A binder for this site on phosphoheptose isomerase, from the Terrabacteria group, faced a problem of mixed chemistry. The helical surface placed leucines and valines among polar and charged side chains, and covering it meant displacing water from both kinds. All structures and binding effects described here were predicted by computation, and none was measured.

Target sequence: MHEEQVALGSPGVIYFDAITAALASRQLVLDAALVQLKLGATTLAEVAARLVETLRSRHKVLIAGNGGSAAGAQHLAAELIGRFKREREAYAVLSLTTDTAILTAVANDYGYQDVFARQVSGLGQPGDLLIAFSTSGESENLARAATVARKQRMVTIAVTGDRPSRLERLADLTVRVPAVDTALVQELHLVVTHLLCDIVESELAAWKEAAGS

Starting binder: GIYKNPNFGEFTRDELILLLASLMFKDYEDERDIYLSDEESADFIAEKQQEVKGLSIEELVRRIKGLLKKFN

The two are predicted to dock like this:
Amino acid sequence: MHEEQVALGSPGVIYFDAITAALASRQLVLDAALVQLKLGATTLAEVAARLVETLRSRHKVLIAGNGGSAAGAQHLAAELIGRFKREREAYAVLSLTTDTAILTAVANDYGYQDVFARQVSGLGQPGDLLIAFSTSGESENLARAATVARKQRMVTIAVTGDRPSRLERLADLTVRVPAVDTALVQELHLVVTHLLCDIVESELAAWKEAAGS
Amino acid sequence: GIYKNPNFGEFTRDELILLLASLMFKDYEDERDIYLSDEESADFIAEKQQEVKGLSIEELVRRIKGLLKKFN
């Protein structure tokens, strides 16, 4: 790094080599992860089928996660309640990560471990689906949400990193993405999210067209 | 197990090489309970690709199955 170049030239030029090297490394790491993800294609298909069935049957999908995975939960909800590629009706999807009044009230009065579980208790009904994004699969608040979901006769799908986890043991289906580094796990969770959105939107649109709507 | 009914016929030879290298990397990280930087990960995977690129498809698949069995 040349401090003189930073002072005299265009800001950021000193980072060019670091960025290009990082992108080259990331390209191989992501390519390897995508090839490995194909080993999970059967599980991904089962998850897609469950998501389609839930929405086709007019049940709700509740989604939760912490930190970057809270943003991931909101991303999936936005794609499904909004639209992805096709004009269509809104799907019944809600992220449990968005209402700061609920989150702070539950955390203050019952503890942070219950911020998702209490929402599942109030909103979840038999046949509904919980999707939990967790890079570690060890978050207490997600484990408690999955426990409540089971009592409510919901199905739980965990989306995690590439290690055995508490959440996996509680969930009905688990998608392990083939990474352990949090950043890469969350990137692969986004890949999975877009794959699922594409399939769900296409299947539900085709179902509506066949039914004459 | 975690890996349900993989169909290795849907992988190209280059994909099988990359797959085996990436599973060797997973094995390395799992045994040490660590994770490496992107640069370290890429270097490891590239080295393993070179190590296994001369293997037959049959041997690549055999080694992949061995690692998957270990991970289950």

Each mutant was compared with the template, the best design up to that point, beginning with the starting binder.

L19V shortened a leucine in binder helix 1 that lay against target Val35, Gln36 and Leu39. The mutant ranked far lower, and no reliable bound arrangement emerged. Valine, shorter and less suited to a helix, probably could not fill the same space.

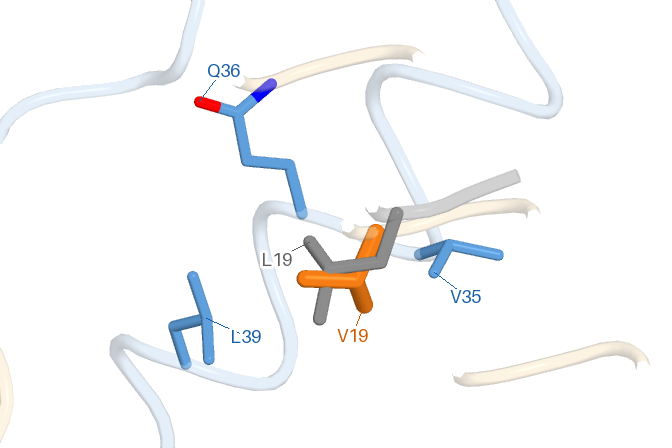
L19V is laid onto the template's pose, with the old side chain gray, the new one orange, and target Val35, Gln36 and Leu39 blue. Here and below, any dashes link polar atoms that lie close in one sampled model; the description keeps to bonds found in a majority of the models.

I2Q and E10I changed two binder loop residues: Ile2 touched target Arg176, and the Glu10 backbone hydrogen-bonded to target Lys38. The pair was predicted to be harmless, and the template stayed. Gln2 added hydrogen bonding to Arg176, while Ile10 kept the backbone bond and leaned on Lys38. Binder Lys4 lost its backbone bond to target Thr42, perhaps offsetting the gains.

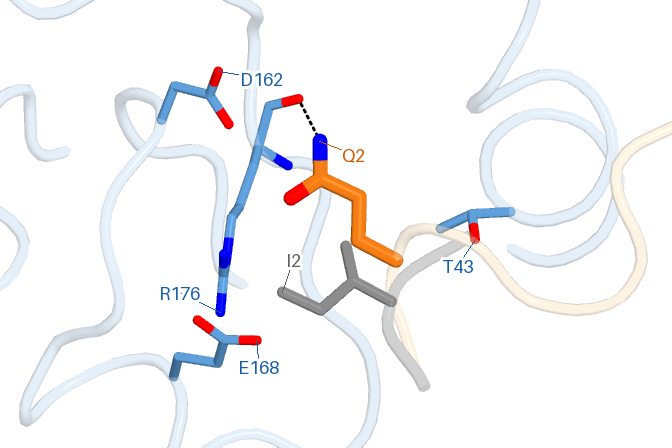
I2Q is shown with target Thr43, Asp162, Glu168 and Arg176.

I34Q replaced a loop residue whose backbone bonded to target Arg163, and D38I replaced a helix 2 aspartate salt-bridged to target Arg26. Together they were predicted to stabilize the complex, and both entered the template. Gln34 made no lasting contact, but Ile38 settled against target Ser25, Arg26 and Leu184. Nonpolar packing may have outweighed the exposed polar bonds, though neither replacement was tested alone.

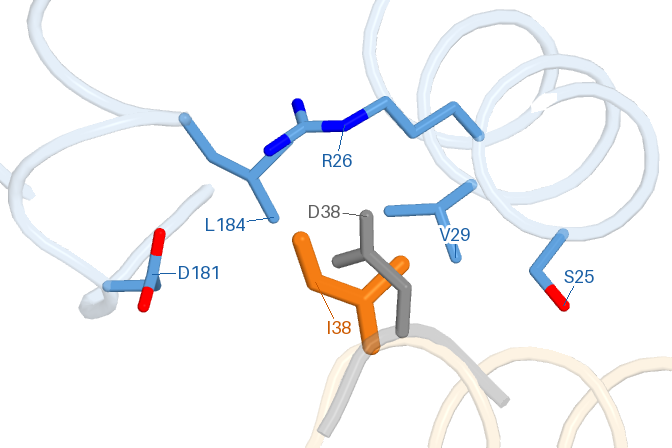
D38I is shown with target Ser25, Arg26, Val29, Asp181 and Leu184.

L68V trimmed a helix 3 leucine that touched target Leu39. This mutant ranked higher and became the template. Val68 only grazed Leu39, but binder Tyr3 reached target Gln36 and binder Lys4 regained its bond to target Thr42. The smaller side chain may have let the N-terminal loop sit closer.

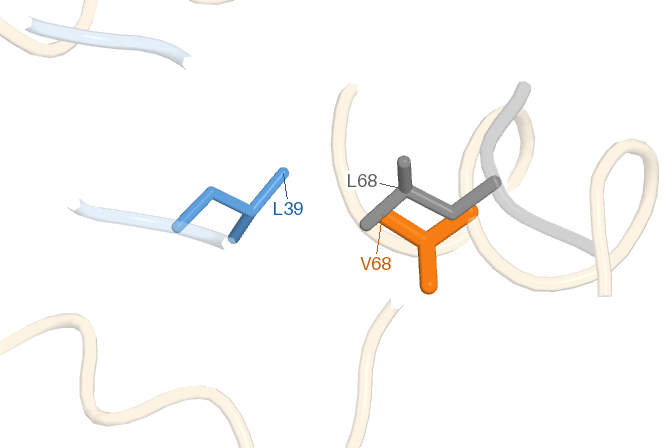
L68V is shown beside target Leu39.

E15G removed a helix 1 side chain that touched target Val35 and paired with target Lys38, while I45K changed a helix 2 contact with target Leu28. They were predicted to destabilize the complex severely, and the binder could not be placed with confidence. A lost salt bridge, a helix loosened by glycine, or a charge beside leucine could each have contributed.

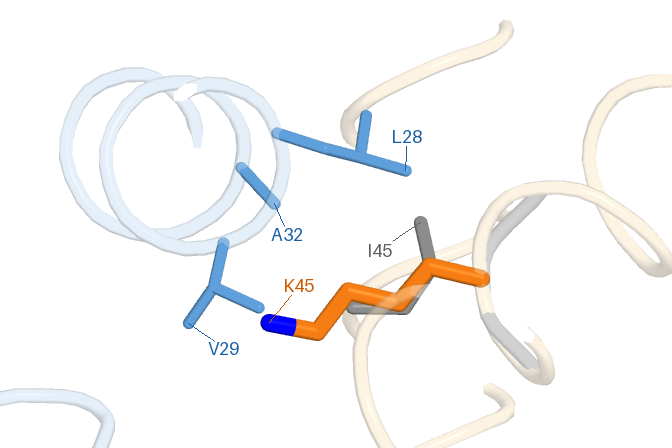
I45K is laid onto the template's pose near target Leu28, Val29 and Ala32.

E10K and F11Y altered neighbors in the binder loop, where Glu10 bonded to target Lys38 and Phe11 covered target Val35, Lys38 and Leu39. The mutant ranked lower. Lys10 held no steady contact, and Tyr11 retained only Lys38. Repulsion between the lysines or the cost of burying a hydroxyl could have displaced the loop.

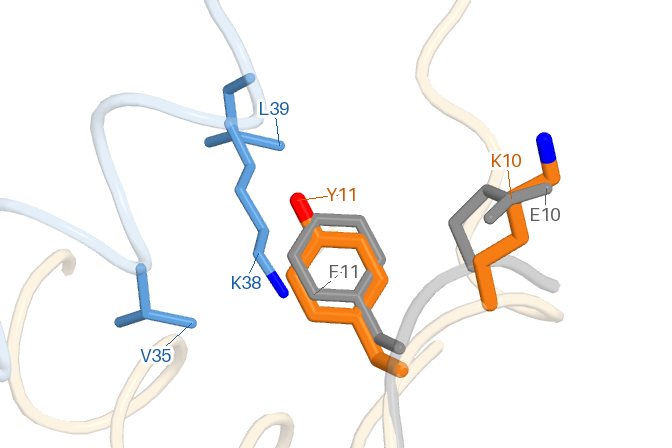
F11Y and E10K are shown with target Val35, Lys38 and Leu39.

S22W enlarged a helix 1 serine hydrogen-bonded to target Gln36, and E39Y changed a helix 2 glutamate that brushed target Ser25. The combination was predicted to be very harmful, leaving no dependable binding geometry. Crowding by tryptophan seemed a likely cause, although its effect was not isolated.

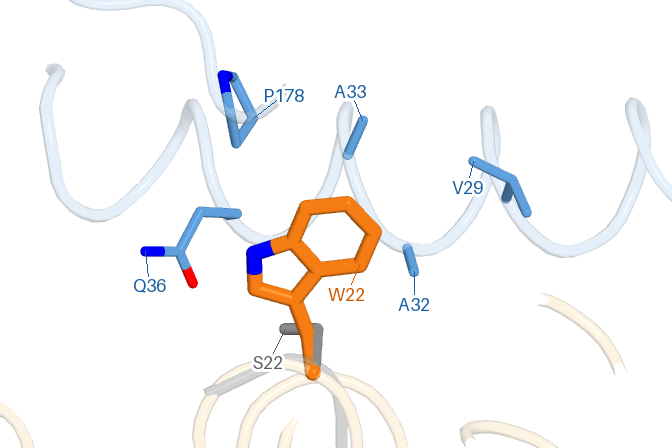
S22W is shown with target Val29, Ala32, Ala33, Gln36 and Pro178.

L18R and I45T replaced binder Leu18, which lay in helix 1 across target Asp31, Ala32 and Val35, and binder Ile45, which met target Leu28. This mutant ranked far below the template. Arg18 formed a salt bridge with Asp31 but left Ala32, and Thr45 scarcely reached Leu28 and Ala32. The charge pair apparently could not repay the lost nonpolar packing.

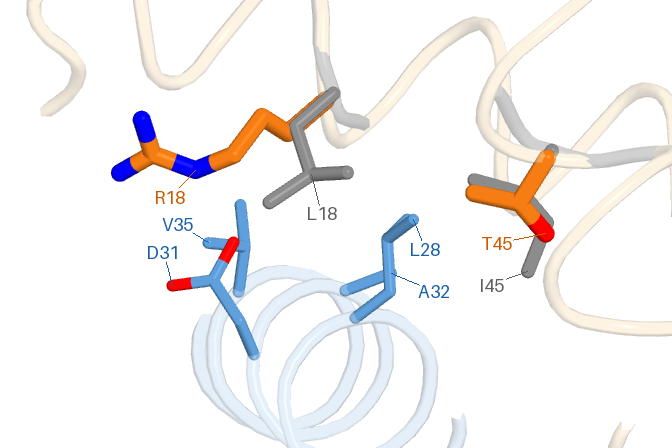
L18R and I45T are shown with target Leu28, Asp31, Ala32 and Val35.

E10F revisited the loop position bonded to target Lys38, and E29H changed a helix 1 residue at the edge of target Val180. The predicted effect was neutral, so neither was kept. Phe10 preserved the backbone bond, which needed no particular side chain, and the His29 backbone bonded to target Arg163. Both side chains probably contributed little.

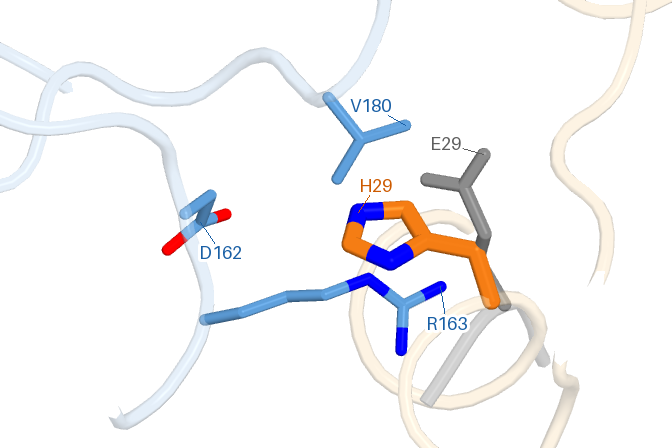
E29H is shown with target Asp162, Arg163 and Val180.

L18F put an aromatic ring where leucine met target Asp31, Ala32 and Val35. It was predicted to destabilize the complex greatly. Phe18 kept those partners and added target Leu28, but binder Tyr3, Phe11 and Tyr35 lost contact with target Gln36, Leu39 and Arg163, respectively. The ring may have propped the surfaces apart, gaining locally at a cost elsewhere.

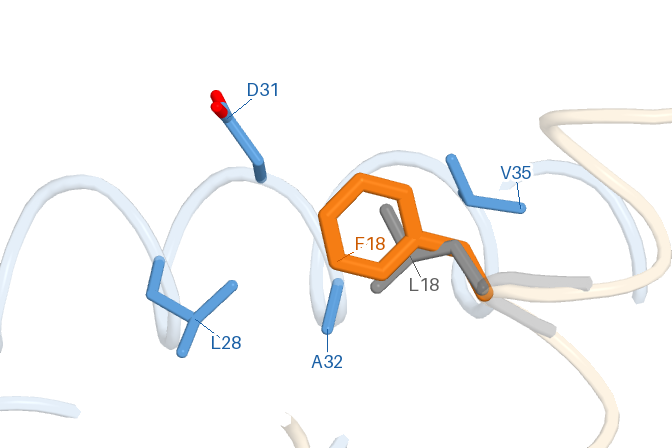
L18F is shown with target Leu28, Asp31, Ala32 and Val35.

Y3R and L19M came together. Binder Tyr3 had hydrogen-bonded to target Gln36 and touched target Leu39, while binder Leu19 had covered both and target Val35. The ranking fell sharply. Arg3 found no stable partner, Met19 lost Gln36, and binder Ile2 and Lys4 also gave up interactions. Loop detachment, a poorer fit by methionine, or both may have been responsible.

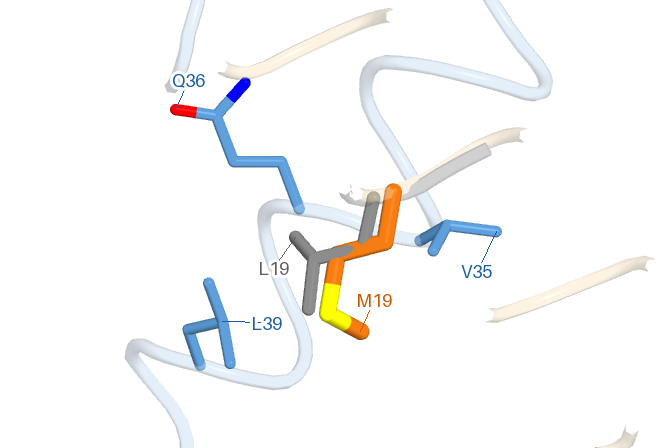
L19M is shown with target Val35, Gln36 and Leu39.

Y3F removed just the hydroxyl from the tyrosine that bonded to target Gln36. This was predicted to be harmless, and the template was unchanged. Phe3 lost Gln36 but still rested on target Leu39, suggesting that the ring mattered more than the hydrogen bond.

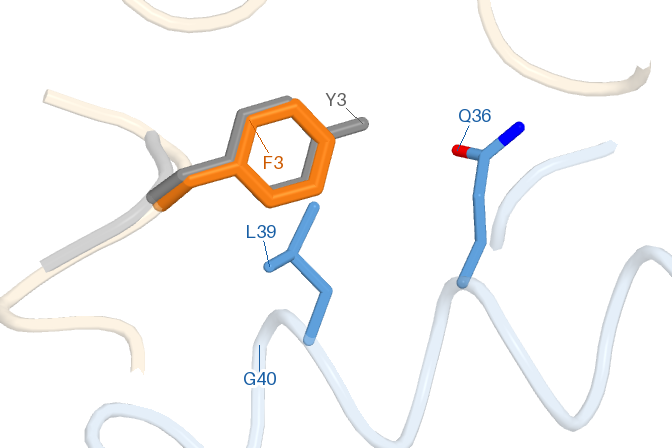
Y3F is shown with target Gln36, Leu39 and Gly40.

I2Q returned alongside S22A, changing the isoleucine on target Arg176 and the serine bonded to target Gln36. The pair was predicted to be helpful and was carried forward. Gln2 stayed on Arg176 and hydrogen-bonded to target Asp162, while binder Ala22 nestled against Gln36. The earlier neutral mutant containing I2Q hinted at a benefit from small, helix-favoring alanine, but its different background left the credit unresolved.

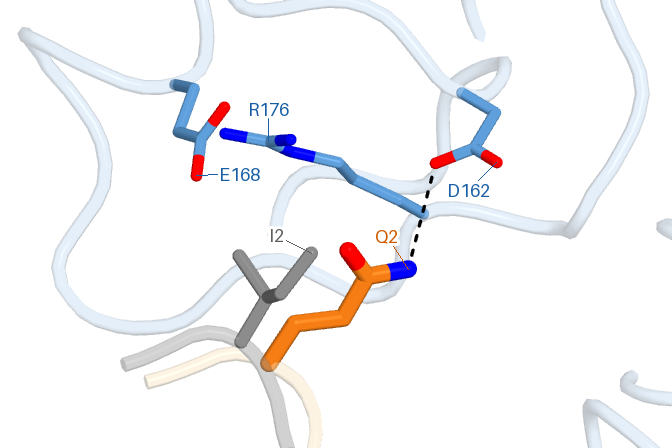
I2Q is shown with target Asp162, Glu168 and Arg176.

Y3D replaced the ring on target Leu39, and S41P changed a helix 2 serine that skimmed target Val29. The mutant ranked much lower. Asp3 made no persistent contact, binder Gln2 and Lys4 lost their hydrogen bonds to target Asp162 and Thr42, and Pro41 remained marginal. Losing the ring may have released the loop, and proline may have strained the helix.

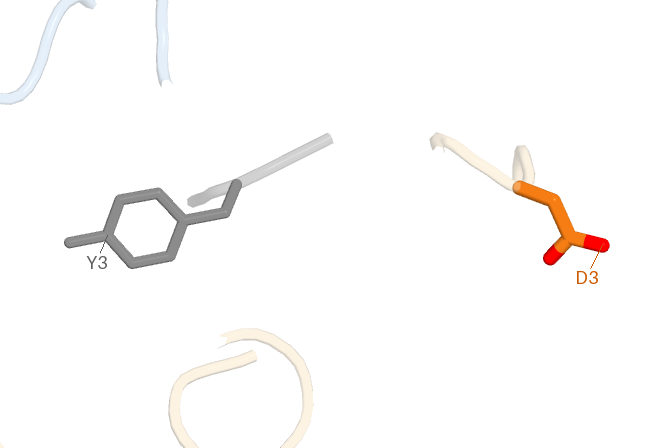
Y3D is shown with the old binder laid onto the new pose and no target residue close enough to draw.

P6K changed a loop proline touching target Leu39, while I38Q changed the isoleucine against target Ser25, Arg26 and Leu184. These replacements were predicted to be strongly harmful. Lys6 lost contact as its loop rearranged. Gln38 hydrogen-bonded to target Ser25, Arg26 and the backbone of target Ala22, but left Leu184. The new polar bonds probably could not replace the lost nonpolar contacts.

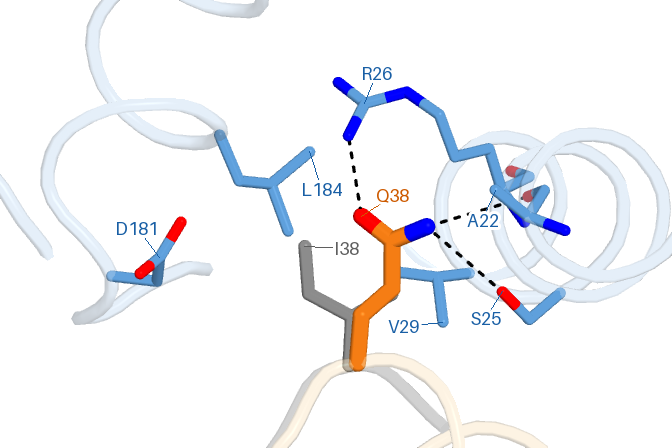
I38Q is shown with target Ala22, Ser25, Arg26, Val29, Asp181 and Leu184.

The best design overall carried I2Q, S22A, I34Q, D38I and L68V. It ranked far higher than the start, with a confidently predicted interface.

Final binder: GQYKNPNFGEFTRDELILLLAALMFKDYEDERDQYLSIEESADFIAEKQQEVKGLSIEELVRRIKGLVKKFN

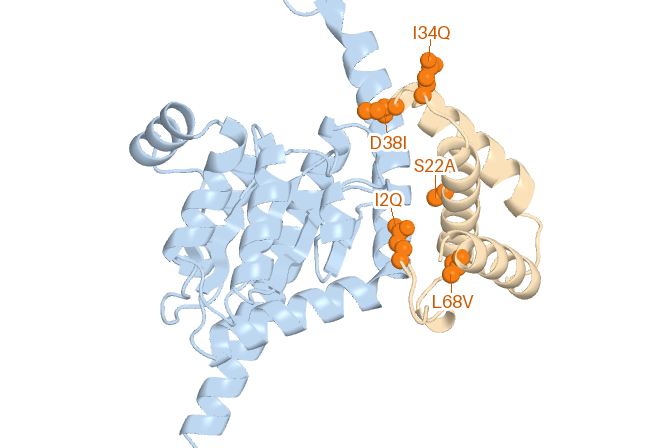
The final complex is shown with the target pale blue, the binder pale orange, and side chains that differ from the start as orange spheres.

The predictions favored closely fitted nonpolar side chains along the target helix from Leu28 to Leu39. On the binder, that meant leucines at 18 and 19, an aromatic ring at 3, a small residue at 22 and valine at 68. Paired replacements gave less direct support to binder Pro6, Phe11 and Ile45, to Ile38 near target Leu184, and to Glu15 opposite target Lys38. Binder positions 2, 10 and 29 tolerated some variation. The predictions disfavored shortening binder Leu19 or enlarging Leu18, along with mutants that put charges on nonpolar contacts or glycine or proline in helices. An added hydrogen bond or salt bridge did not rescue mutants that lost central packing.